Antibody Fv variants against a ketosteroid isomerase-like protein

The target is a ketosteroid isomerase-like protein from Actinomycetes: MSSETRTDRFAAALHRMDEGDPAPLLEQFAEGATLQRPEKDASGAAQDPEAFWQQYRDVFSSLSTEFSAVREEGDLGVLEWTSTGTLTTGREVSYAGVSLLEFSGDEVERFATYYDTAAFVSPEA

The starting Fv, numbered sequentially along each chain: VH: QVQLVQSGAEVKKPGSSVKVSCKASGYTSKFPNISWVRQAPGQGLEWMGRIDTYENEINYAQKFQGRVTITADKSTSTAYMELSSLRSEDTAVYYCARGLSFLGLELLLLYWGQGTTVTVSS VL: QSVLTQPPSASGTPGQRVTISCSGSSSNIGSYGVNWYQQLPGTAPKLLIYWNNERPRGVPDRFSGSKSGTSASLAISGLQSEDEADYYCAAAGGNGKYIVFGGGIKLTVL

Backbone model:
Amino acid sequence: MSSETRTDRFAAALHRMDEGDPAPLLEQFAEGATLQRPEKDASGAAQDPEAFWQQYRDVFSSLSTEFSAVREEGDLGVLEWTSTGTLTTGREVSYAGVSLLEFSGDEVERFATYYDTAAFVSPEA
Amino acid sequence: QVQLVQSGAEVKKPGSSVKVSCKASGYTSKFPNISWVRQAPGQGLEWMGRIDTYENEINYAQKFQGRVTITADKSTSTAYMELSSLRSEDTAVYYCARGLSFLGLELLLLYWGQGTTVTVSS
Amino acid sequence: QSVLTQPPSASGTPGQRVTISCSGSSSNIGSYGVNWYQQLPGTAPKLLIYWNNERPRGVPDRFSGSKSGTSASLAISGLQSEDEADYYCAAAGGNGKYIVFGGGIKLTVL
Repeated sequence: MSSETRTDRFAAALHRMDEGDPAPLLEQFAEGATLQRPEKDASGAAQDPEAFWQQYRDVFSSLSTEFSAVREEGDLGVLEWTSTGTLTTGREVSYAGVSLLEFSGDEVERFATYYDTAAFVSPEA
Repeated sequence: QVQLVQSGAEVKKPGSSVKVSCKASGYTSKFPNISWVRQAPGQGLEWMGRIDTYENEINYAQKFQGRVTITADKSTSTAYMELSSLRSEDTAVYYCARGLSFLGLELLLLYWGQGTTVTVSS
Repeated sequence: QSVLTQPPSASGTPGQRVTISCSGSSSNIGSYGVNWYQQLPGTAPKLLIYWNNERPRGVPDRFSGSKSGTSASLAISGLQSEDEADYYCAAAGGNGKYIVFGGGIKLTVL
């Protein structure tokens, strides 16, 4: 049995955030860390973890995430996941994605997540 | 549940300014994307601009550029719209509305304030 | 003067189906989802349809939307007297930074 990895701790912190406590997650980010997700139209990554996660959470009235893989090799972490939830509009959603972590020591210096934003809208008829 | 409560009606003289407030409840730490929309009597909806406090971004409609200032106070969860150099044509109901800050939904005005009537008369 | 074009009025009788149109361009409706807002007399607008055809919680299924190219439609089936309102289409403009509205259409229920 191996000890809990930095990526395992990050996944646990994501669950704490889903329960309404974002502090364990936000504390893991290095000063100047960058964050990216697919629906952002910005030219670069966000550098405010609190704003990044609050903006994401504000779209949902509920959200729950399950991890199918939590892997770490050197300073690279990988999370494979499925999320289910309800948008603030009342639409129920289910979608999957991959998140990448780049560590510097015990801190996250880069977070990038990739998922299909089409899950949040219906196809055109 | 999110609610947007706006300041009360204003009567203004031409050439003055008005500052309308929009207080949000139901947010925990950050004030979201807020748009301002006006409606002159018997007329349609007119988008004035927005503020996105997560991105620290403000966009104004070209018609109002130079006369409108949109700000927010995150500590009180309150957005403000100030319109200067008022004319009689600025008589309208002014609405704030919460936009979702999510790609594909960012320009969706989900929750609307009750409106603030501004009358500009000499 | 509105960027999106809507007819100024429409009418129907209770129980009928009414279709309300909205026309734009490749830079707005052609590139972004269409939203529809209902404004009852003396009230603030409320969201009726988003992203072309999605209904938020609480909106009856007799309201439906569609989009084809640079045009959009709102259909109201089983028309009721409380549907008498102004209806606005809206979409993102340009690089997704601003909202453009239609001129609104006054629906009268006879």

All structures and outcomes here are computed predictions, and none has been tested experimentally.

Trial 1. Problem: Heavy-chain K30 rests against target E50 and Q54, while heavy-chain S101 grazes target Q55. What follows from K to T at position 30 with S to H at position 101? Solution: The pair is expected to hurt, so the starting design stays. The variant cannot be placed reliably on the target, leaving each substitution's part unclear.

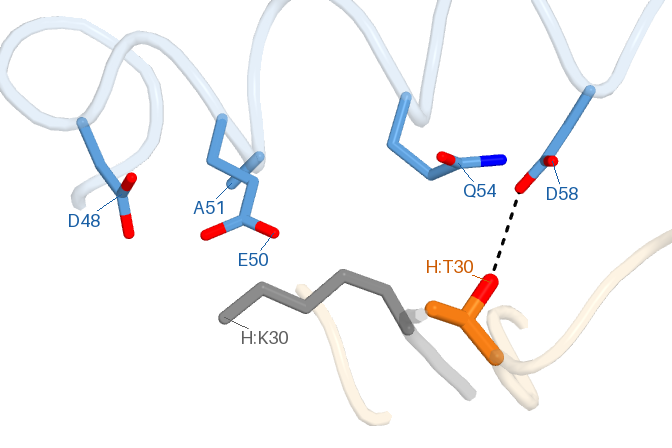
Heavy-chain K to T at position 30, with the old side chain gray, the new one orange, and target residues including E50 and Q54 blue. Throughout, dashed lines are the polar contacts of just the one model drawn; the text counts only contacts that most of the models share.

Trial 2. Problem: In CDR-H3, heavy-chain F102 contacts target E39, Y56, V59 and F120. How does F to Y at position 102 fare? Solution: It gives a poorer predicted binder than the start and is dropped. No dependable pose emerges, though the added hydroxyl may be hard to accommodate among largely nonpolar neighbors.

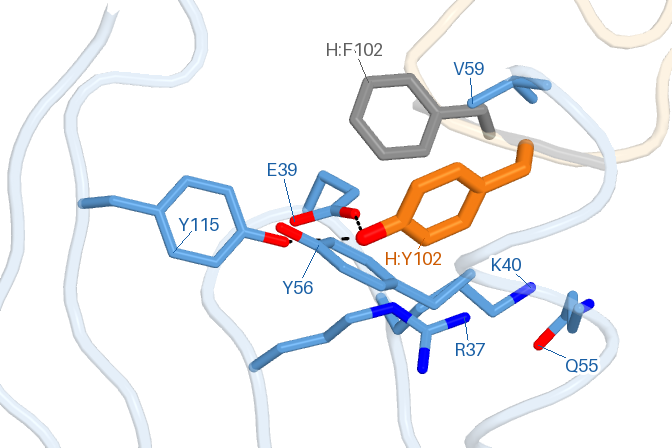
Heavy-chain F to Y at position 102, with target residues including E39, Y56 and V59.

Trial 3. Problem: What about replacing the same heavy-chain ring, beside target E39, Y56, V59 and F120, through F to I at position 102? Solution: The variant is far superior by the score and becomes the best design so far. Heavy-chain I102 nestles against target V59, L87 and F120. Heavy-chain L103 leaves target E39 for F120 and V121, and light-chain E54 also gains contact with target V121. The smaller, branched side chain probably lets the loop settle onto this hydrophobic patch.

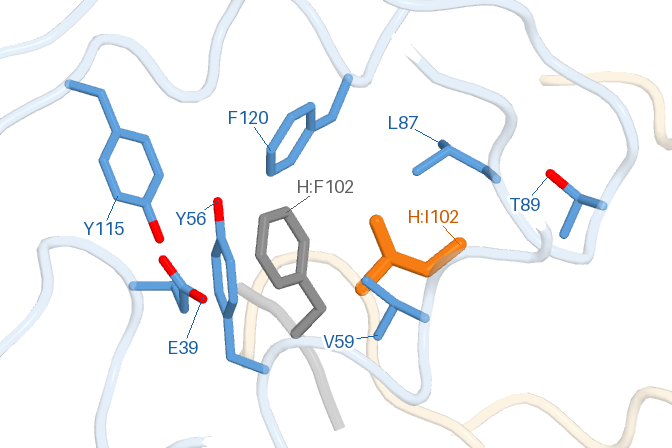
Heavy-chain F to I at position 102, with target residues including V59, L87 and F120.

Trial 4. Problem: Heavy-chain R98 forms a salt bridge with target D58 and hydrogen-bonds to its backbone, while heavy-chain L103 meets target F120 and V121. What do R to K at position 98 and L to D at position 103 do? Solution: They are predicted to destabilize the complex greatly and are discarded. The binding geometry is uncertain. Lysine may not reproduce arginine's bonding, and aspartate would bring charge to a nonpolar surface, but neither effect is isolated.

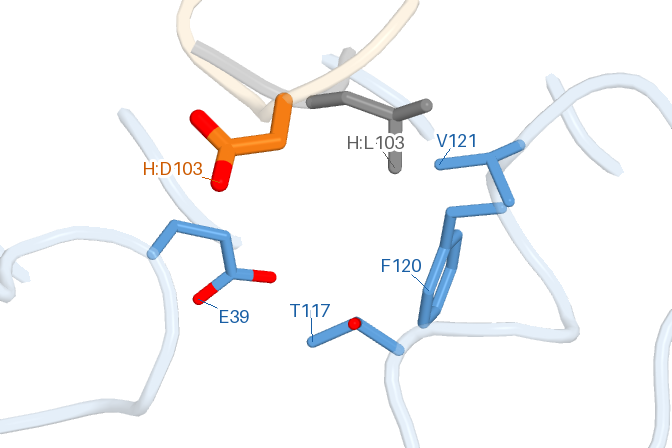
Heavy-chain L to D at position 103, with target E39, T117, F120 and V121.

Trial 5. Problem: Heavy-chain S101 only brushes target V59, as light-chain P56 does target T89. What comes of heavy-chain S to M at position 101 plus light-chain P to A at position 56? Solution: This is a much poorer predicted binder than the best design so far. Both new residues remain peripheral, but heavy-chain I102 loses target L87, and heavy-chain L103 and light-chain E54 lose target V121. Either substitution might disturb that packing indirectly.

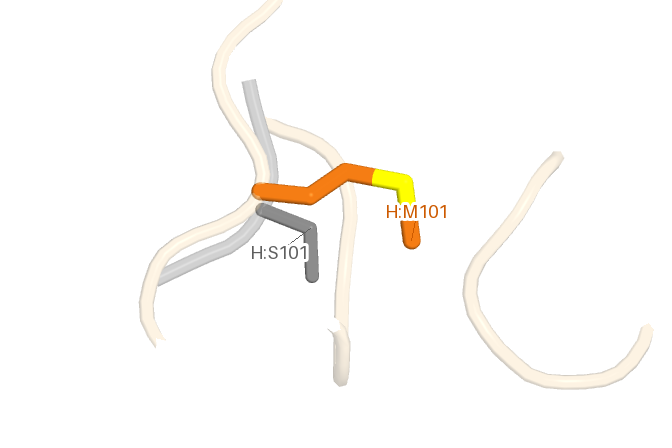
Heavy-chain S to M at position 101, with no target residue near enough to draw.

Trial 6. Problem: In CDR-L2, light-chain E54 makes a salt bridge with target R91, touches V121 and hydrogen-bonds to the backbone and side chain of S122. What is the effect of E to F at position 54? Solution: It is expected to hurt badly and is not kept. No trustworthy pose is available, but phenylalanine can supply neither the charge nor those hydrogen bonds, which is the likely cause.

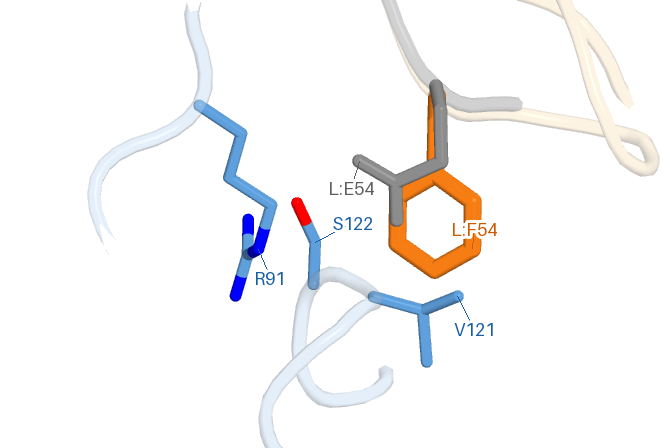
Light-chain E to F at position 54, overlaid on the earlier pose with target R91, V121 and S122.

Trial 7. Problem: Heavy-chain S101 makes only glancing contact with target V59. Does S to T at position 101 matter? Solution: The variant is inferior by the score, so serine stays. Threonine touches just as lightly, yet neighboring heavy-chain I102 loses target V59, L87 and F120. Branching close to the backbone may alter the loop's shape.

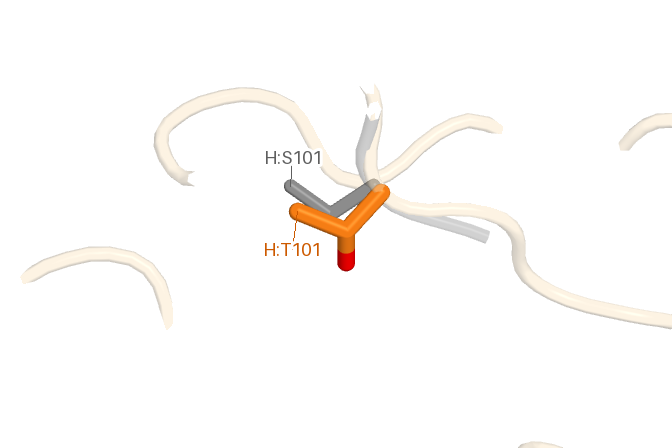
Heavy-chain S to T at position 101, with no target residue within drawing range.

Trial 8. Problem: Light-chain Y50, a framework residue, lies against target T89 and hydrogen-bonds to it. What happens with Y to Q at position 50? Solution: The substitution is predicted to destabilize the complex strongly and is set aside. Its contacts cannot be assigned with confidence. Glutamine can still form hydrogen bonds, so the ring's reach and packing may be what is missing.

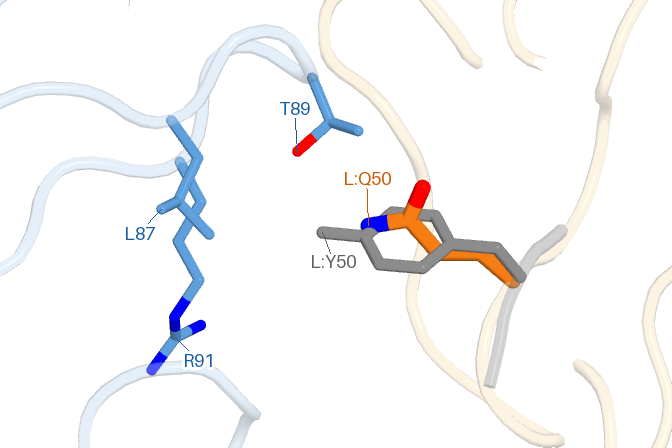
Light-chain Y to Q at position 50, overlaid on the earlier pose with target L87, T89 and R91.

Trial 9. Problem: Heavy-chain G99 has no lasting target contact, and light-chain W51 leans on target V121. How do heavy-chain G to E at position 99 and light-chain W to V at position 51 perform? Solution: Together they are predicted to stabilize the complex, and both enter the best design so far. The valine still meets target V121, while the glutamate makes no consistent target contact. Heavy-chain E55 loses its hydrogen bond to target Q55, heavy-chain R98 its salt bridge to target D58, and heavy-chain I102 its contact with target V59. These changes do not explain the gain, and neither substitution can be credited alone.

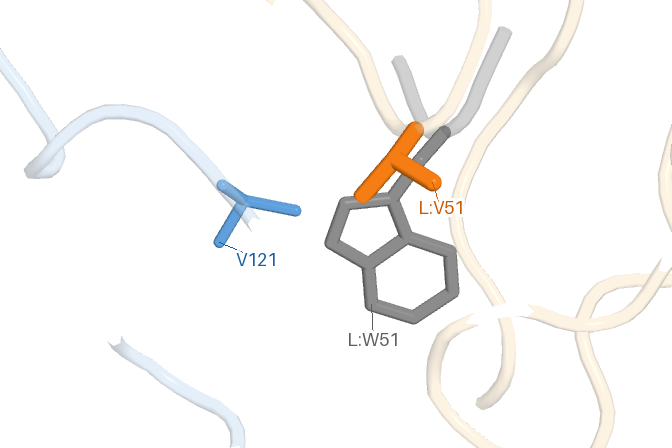
Light-chain W to V at position 51, with target V121.

Trial 10. Problem: Light-chain Y50 still packs against and hydrogen-bonds to target T89, and light-chain N95 skims target A42. What results from Y to N at position 50 with N to I at position 95? Solution: This is a poorer predicted binder than the best design so far. Light-chain N50 scarcely reaches target T89, and light-chain I95 finds no steady partner on the target. Heavy-chain I102 regains target V59 and light-chain E54 adds packing against target R91, but losing the tyrosine plausibly outweighs both.

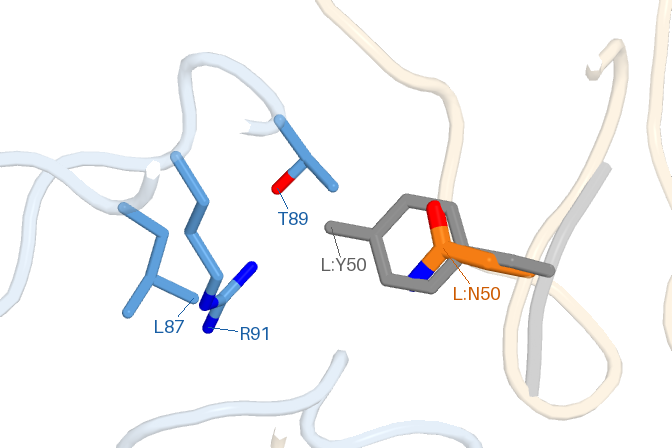
Light-chain Y to N at position 50, with target L87, T89 and R91.

Trial 11. Problem: In CDR-H2, heavy-chain Y54 covers the target's helical residues Q54, Q55 and D58, hydrogen-bonding to the last. How does Y to Q at position 54 compare? Solution: It is inferior by the score, and tyrosine remains. Glutamine contacts target A51, Q54 and Q55 but misses D58. That loss probably costs more than is gained as heavy-chain E55 hydrogen-bonds to target Q55 and heavy-chain L103 reaches target F120.

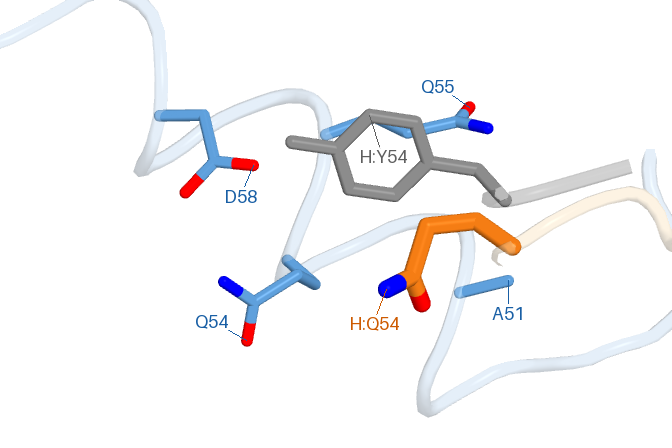
Heavy-chain Y to Q at position 54, with target A51, Q54, Q55 and D58.

Trial 12. Problem: Heavy-chain I102 now sits against target L87 and F120. What does I to E at position 102 bring? Solution: It is expected to hurt severely and is rejected. The pose shifts, and glutamate forms a salt bridge with target R37 while touching Q55, V59 and the similarly charged E39. Heavy-chain L103 trades target T117 and V121 for Y56 and V59. Charge repulsion and displaced hydrophobic packing likely override the new salt bridge.

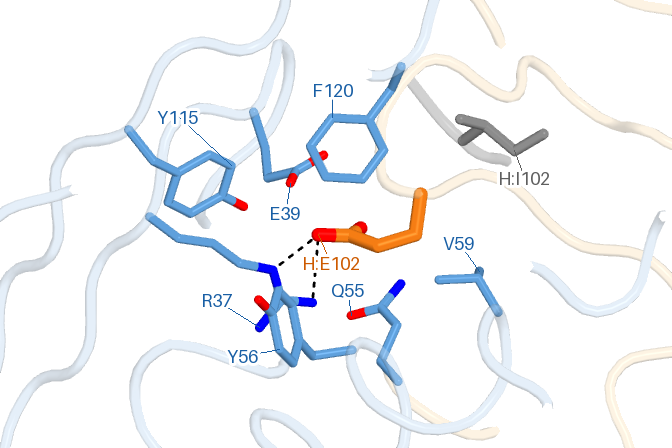
Heavy-chain I to E at position 102, with target residues including R37, E39 and V59.

Trial 13. Problem: Heavy-chain I102 contacts target L87 and F120, and heavy-chain L103 contacts target T117 and V121. What about I to M at position 102 with L to N at position 103? Solution: The pair is far inferior by the score to the best design so far. Methionine packs only against target V59. Asparagine touches and hydrogen-bonds to target T117 but gives up V121. Poorer coverage of the hydrophobic patch is a likely reason, and both substitutions may contribute.

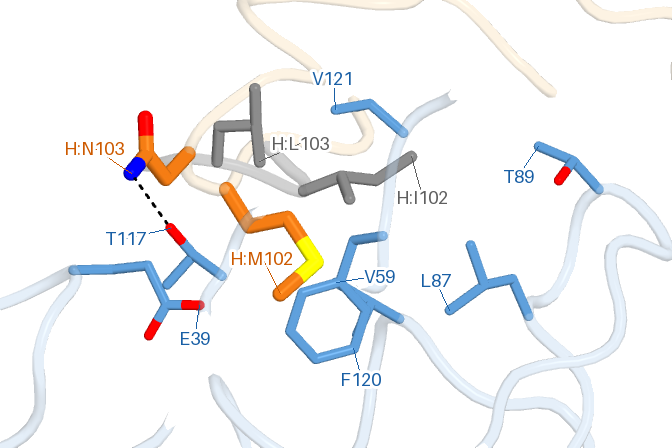
Heavy-chain I to M at position 102 and L to N at position 103, with target residues including V59, L87, T117 and V121.

Trial 14. Problem: Heavy-chain L100 touches target V59, and heavy-chain I102 meets target L87 and F120. Where do L to Y at position 100 and I to E at position 102 lead? Solution: They give a much poorer predicted binder, and neither is kept. Tyrosine hydrogen-bonds to the backbone of target V59 and contacts V59, T88 and T89. Glutamate retains target L87 but loses F120, and heavy-chain R98 loses its bond to the backbone of target D58. Glutamate is the likelier cause, given its result alone in trial 12.

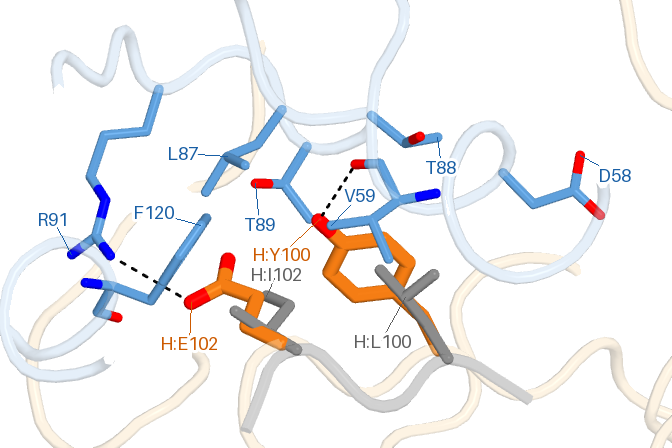
Heavy-chain L to Y at position 100 and I to E at position 102, with target residues including V59, L87, T88 and F120.

The best design overall comes from trial 9 and is a far better predicted binder than the start. It carries heavy-chain G to E at position 99, heavy-chain F to I at position 102 and light-chain W to V at position 51: VH: QVQLVQSGAEVKKPGSSVKVSCKASGYTSKFPNISWVRQAPGQGLEWMGRIDTYENEINYAQKFQGRVTITADKSTSTAYMELSSLRSEDTAVYYCARELSILGLELLLLYWGQGTTVTVSS VL: QSVLTQPPSASGTPGQRVTISCSGSSSNIGSYGVNWYQQLPGTAPKLLIYVNNERPRGVPDRFSGSKSGTSASLAISGLQSEDEADYYCAAAGGNGKYIVFGGGIKLTVL

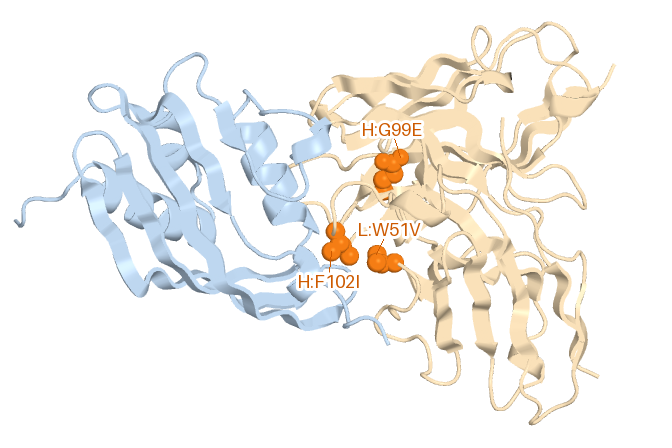
The final complex, with the target pale blue, the binder pale orange and side chains that differ from the start as orange spheres.

Against this target, the predictions favor branched, nonpolar side chains on the patch around target L87, F120 and V121. Isoleucine at heavy-chain position 102 has the clearest support, flanked by a small serine at 101 and leucine at 103. Around that patch, they favor heavy-chain Y54 and R98 bonding to target D58, light-chain Y50 against target T89, and acidic light-chain E54 engaging target R91 and S122. Heavy-chain E99 and light-chain V51 are favored as a pair, and the evidence for heavy-chain R98 and L103 likewise comes from paired substitutions.

The predictions argue against aromatic or acidic residues at heavy-chain position 102, larger ones at 101 and probably polar ones at 103. They also disfavor amides in place of either of those tyrosines and a nonpolar ring at light-chain position 54. In these variants, a new hydrogen bond or salt bridge is not expected to make up for disturbed hydrophobic packing.